A nanobody against PqqD

The target was coenzyme PQQ synthesis protein D (PqqD) from Actinomycetes: MILALADGVSFRQTNTGLVMLFNRVSGIMYELNETAAEIAKIVADGATRLDELVDRMCVAFDGDSALIGEDTRRFVSDFIKLGIVTAREGED

The starting binder was a nanobody: DVQLQASGGGSVQAGGSLRLSCVASQNVFIGSEAGWYRQVPGSQRERVALIFGSIKIYAGSVEGRFTISRDNAKNSIYLQMNNLKPEDSAVYYCRALDSNDYWGQGTQVTVSS

The site combined a helical face of the target (F75, D78, F79, K81, L82) with strands bearing M20 and G27 to L32, next to loop residue N33. The nanobody, numbered sequentially here, met it mainly through CDR2. Binder F52 rested on D78, K81 and L82, S54 on F75, I55 on Y30, F79 and L82, and I57 on Y30 and L82. Binder K56 and Y58 formed backbone hydrogen bonds with target E31 and M29, respectively, while framework E63 lay against M20 and M29. All structures and binding outcomes were predicted from models of the complex, not measured.

Trial 1. With L to I at position 97 and N to G at position 100, the nanobody was expected to be a stronger binder. Neither CDR3 position held a steady contact with the target before or after, so contacts did not explain the gain. This variant became the current lead.

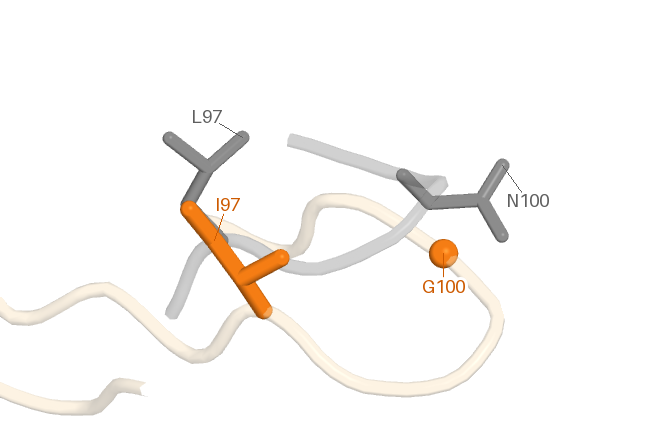
L to I at 97 and N to G at 100, with old side chains gray and new ones orange; target residues, blue in these close-ups, are too distant to appear. In every panel, a dashed line is a polar contact in that particular model; a bond that most other predictions lack is treated as absent in the text.

Trial 2. I to D at position 57 and Y to F at position 58 made the modelled interface deteriorate sharply, leaving no reliable pose. Aspartate put a charge where isoleucine had covered target Y30 and L82, a plausible cost, although losing the tyrosine hydroxyl may also have mattered.

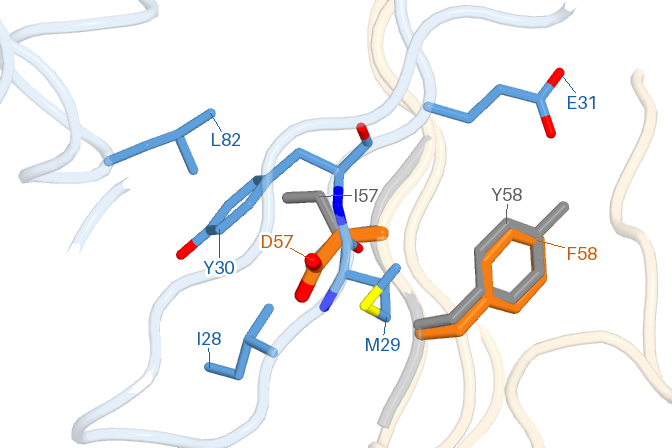
I to D at 57 and Y to F at 58, overlaid on the earlier pose, with target M29, Y30 and L82.

Trial 3. G to N at position 53 and S to A at position 54 improved the modelled interface. Glycine had only grazed target D78, whereas asparagine, whose amide suits a carboxylate partner, hydrogen-bonded to it. Alanine kept the contact with target F75 while shedding a polar hydroxyl. Either could have helped, and both entered the current lead.

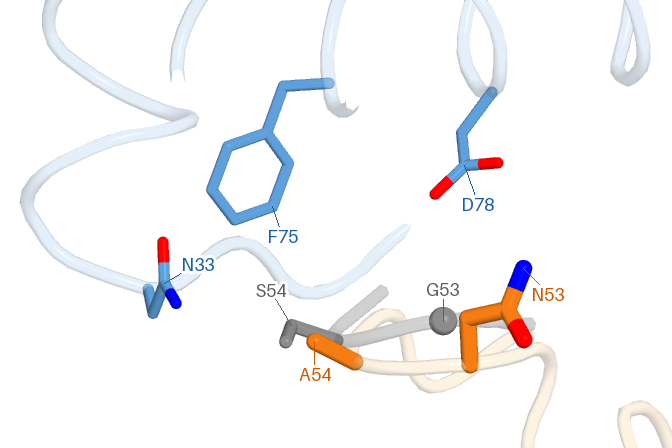
G to N at 53 and S to A at 54, with target N33, F75 and D78.

Trial 4. A much weaker binder was expected from N to Y at position 53 with Y to N at position 58. It could not be placed with confidence. The pair removed both the amide that bonded to target D78 and the ring beside M29.

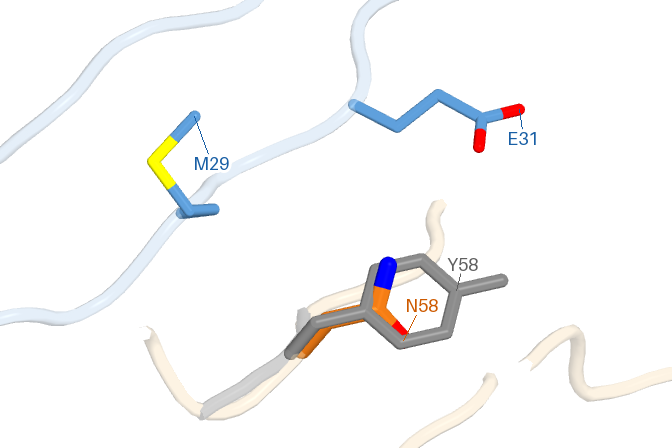
Y to N at 58, overlaid on the earlier pose, with target M29 and E31.

Trial 5. After A to L at position 54 and Y to R at position 58, the modelled interface deteriorated greatly and no dependable pose emerged. Leucine may have crowded target F75, or arginine may have been a poor neighbour for the nonpolar M29.

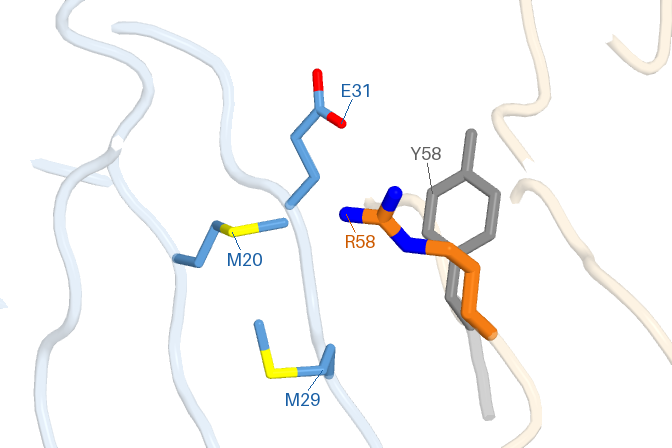
Y to R at 58, with target M20, M29 and E31.

Trial 6. F to R at position 52 and A to N at position 54 gave a far weaker predicted binder. Where phenylalanine had spanned target D78, K81 and L82, arginine merely brushed L82. Asparagine left F75 and only skimmed N33. These nonpolar contacts apparently had no polar replacement, even with acidic D78 nearby.

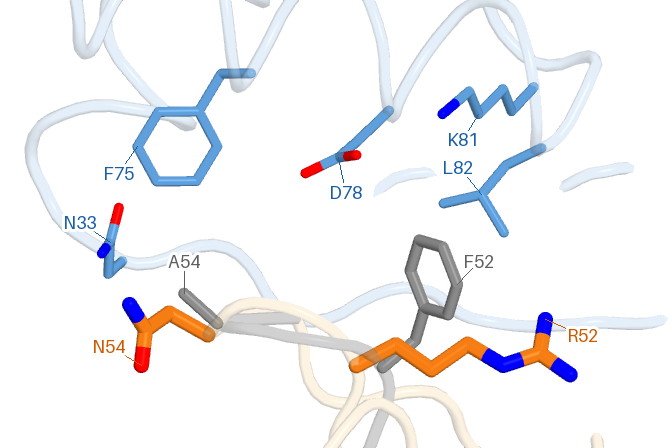
F to R at 52 and A to N at 54, with target N33, F75, D78, K81 and L82.

Trial 7. Combining F to L at position 52 with I to N at position 57 severely worsened the modelled interface, and the pose became uncertain. Both original side chains had touched target L82, so shrinking one and making the other polar probably left it poorly covered.

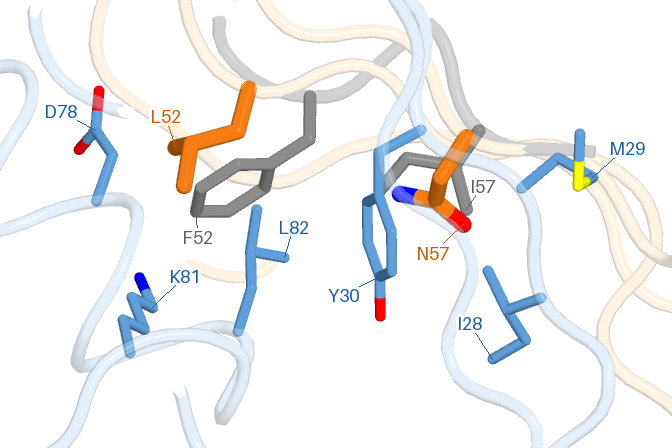
F to L at 52 and I to N at 57, with target Y30, D78, K81 and L82.

Trial 8. The variant with I to P at position 57 and Y to K at position 58 was expected to bind much more weakly. No credible pose was found. Proline constrains the backbone and may have distorted the segment bonded to target E31 and M29, besides removing isoleucine's packing.

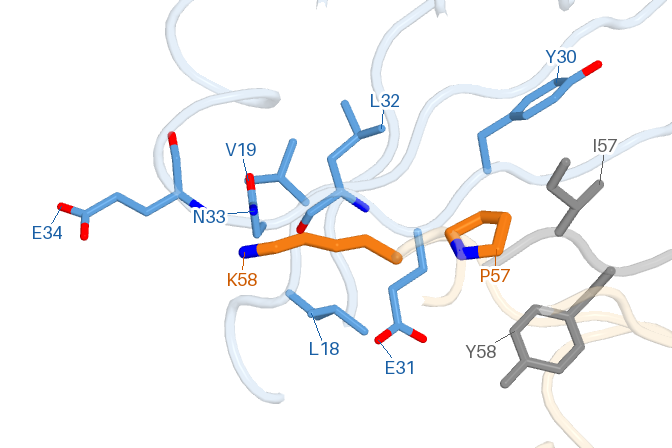
I to P at 57 and Y to K at 58, overlaid on the earlier pose, with target Y30, E31 and L32.

Trial 9. F to I at position 52 and Y to L at position 58 caused a large deterioration in the modelled interface, with no trustworthy pose. Both replacements were hydrophobic, suggesting that shape also mattered against the target helix, beside M29, or both.

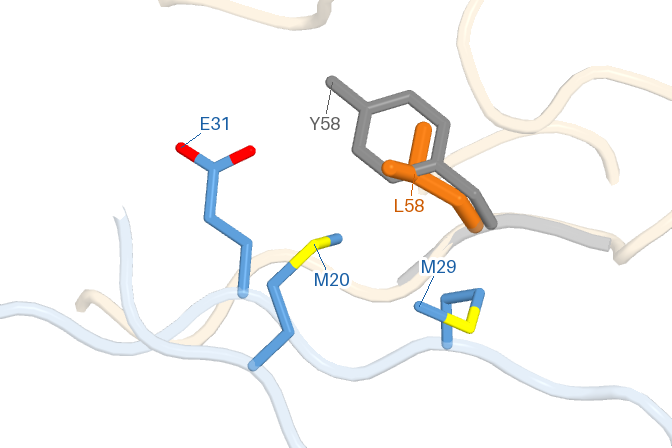
Y to L at 58, with target M20, M29 and E31.

Trial 10. I to S at position 30 and A to S at position 34 yielded what was expected to be a stronger binder. These CDR1 positions made no lasting target contact in either form, leaving the gain unexplained. Both serines were carried into the current lead.

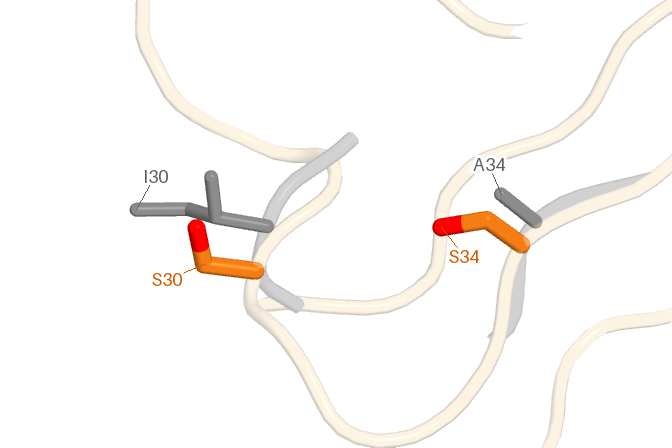
I to S at 30 and A to S at 34, with no target residue near enough to draw.

Trial 11. With F to M at position 52 and I to R at position 57, the modelled interface deteriorated markedly and lacked a convincing pose. Flexible methionine may have replaced the ring poorly, while arginine brought charge to the nonpolar patch at target Y30 and L82.

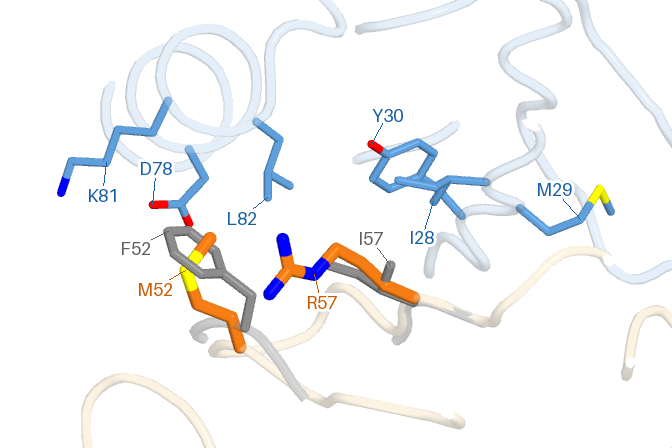
F to M at 52 and I to R at 57, with target Y30, D78, K81 and L82.

Trial 12. F to R at position 52 and Y to R at position 58 were expected to weaken binding greatly. The pose was unresolved, so nothing showed that target D78 or E31 offered a salt bridge to offset the lost rings.

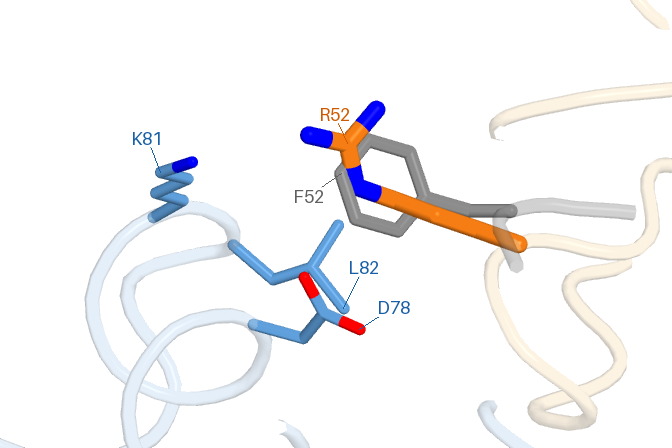
F to R at 52, with target D78, K81 and L82.

Trial 13. For I to L at position 57 with Y to S at position 58, the modelled interface was far poorer, without a reliable placement. Serine could in principle keep the backbone bond to target M29. The missing ring, or leucine's different branching against Y30 and L82, may therefore have been responsible.

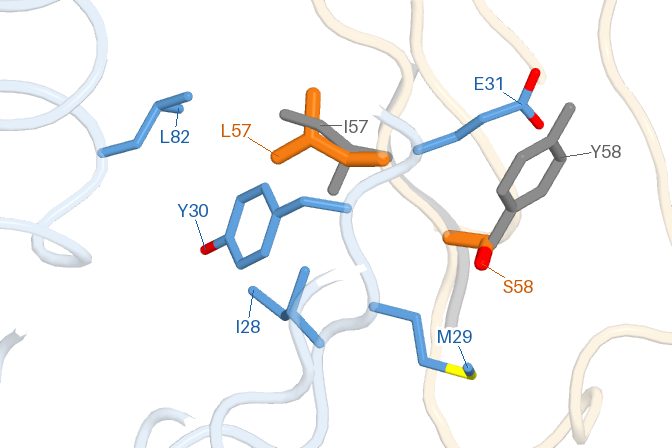
I to L at 57 and Y to S at 58, with target M29, Y30 and L82.

Trial 14. F to L at position 52 and Y to W at position 58 produced a much weaker predicted binder. Tryptophan kept the backbone bond to target M29 and also packed against it. Leucine, however, held only L82, giving up D78 and K81, and binder N53 lost its packing on D78. The contacts pointed to the helix side as the likelier problem.

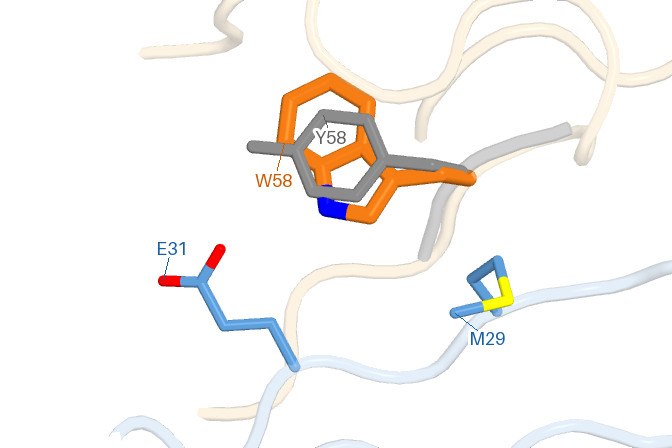
Y to W at 58, with target M29 and E31.

Trial 15. F to Y at position 52 and N to H at position 53 left the modelled interface about as good as before. Tyrosine retained target D78 and L82, though not K81. Histidine, like asparagine, hydrogen-bonded to D78 and packed against it. An aromatic ring beside a hydrogen-bond donor seemed sufficient here, but the current lead was kept.

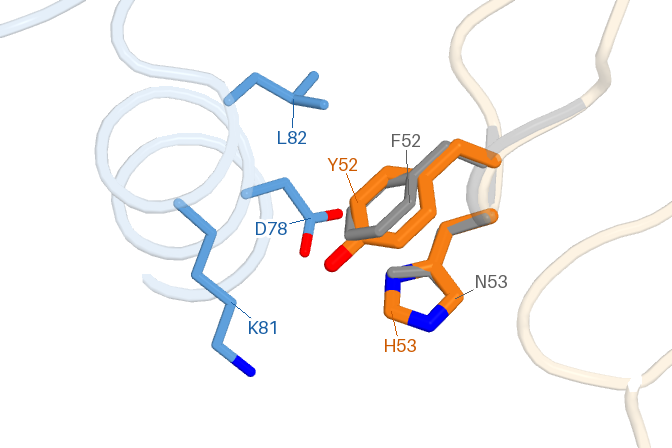
F to Y at 52 and N to H at 53, with target D78, K81 and L82.

Trial 16. F to L at position 52 and N to Q at position 53 made the modelled interface deteriorate steeply. Leucine scarcely reached target D78, and the longer glutamine lost the D78 bond, only grazing N33. A new backbone bond between binder A54 and target N33 suggested a shifted loop and did not compensate.

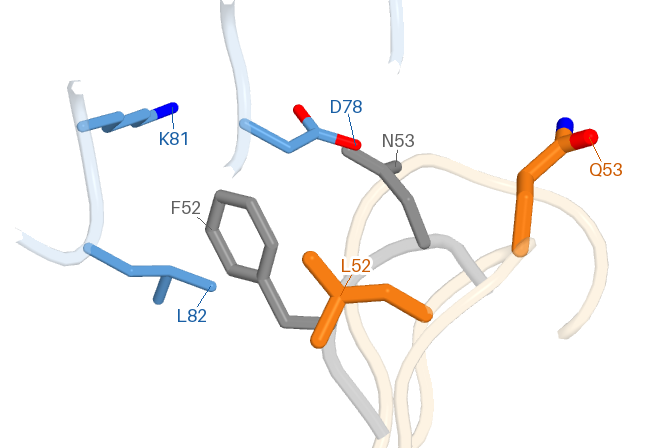
F to L at 52 and N to Q at 53, with target D78, K81 and L82.

The best design was the lead from trial 10, carrying S30, S34, N53, A54, I97 and G100: DVQLQASGGGSVQAGGSLRLSCVASQNVFSGSESGWYRQVPGSQRERVALIFNAIKIYAGSVEGRFTISRDNAKNSIYLQMNNLKPEDSAVYYCRAIDSGDYWGQGTQVTVSS

It was expected to be a far stronger binder than the starting nanobody, although its modelled interface was only moderately confident. Framework G60 now formed a backbone hydrogen bond with target G27, and E63 rested on M29 alone.

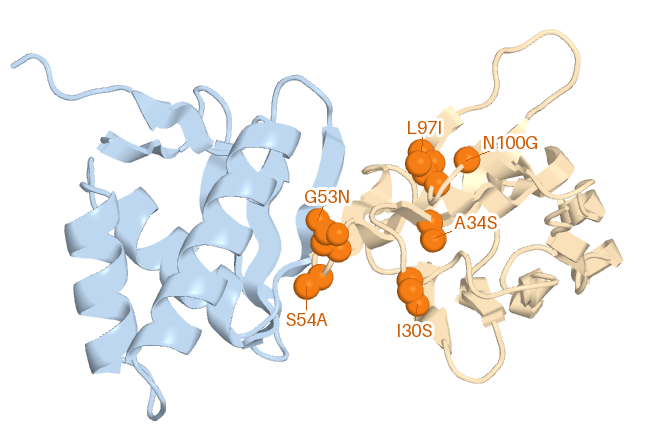
The final complex, with the target pale blue, the binder pale orange and side chains differing from the start as orange spheres.

Because substitutions came in pairs, the preferences at individual positions remained inferences. Against the target helix, the predictions favored an aromatic residue at binder position 52 (F, or Y alongside H53), a donor for D78 at 53 (N or H), and a small side chain at 54 facing F75. Isoleucine at 57 covered Y30 and L82, supported by the untested I55. Along the target strand, they favored preserving the backbone bonds from binder 56 and 58 to E31 and M29, and keeping tyrosine at 58. They argued against aliphatic or charged residues at 52 and against charged, polar or proline residues at 57. Every pair that altered I57 or Y58 fared far worse, even when that substitution was conservative.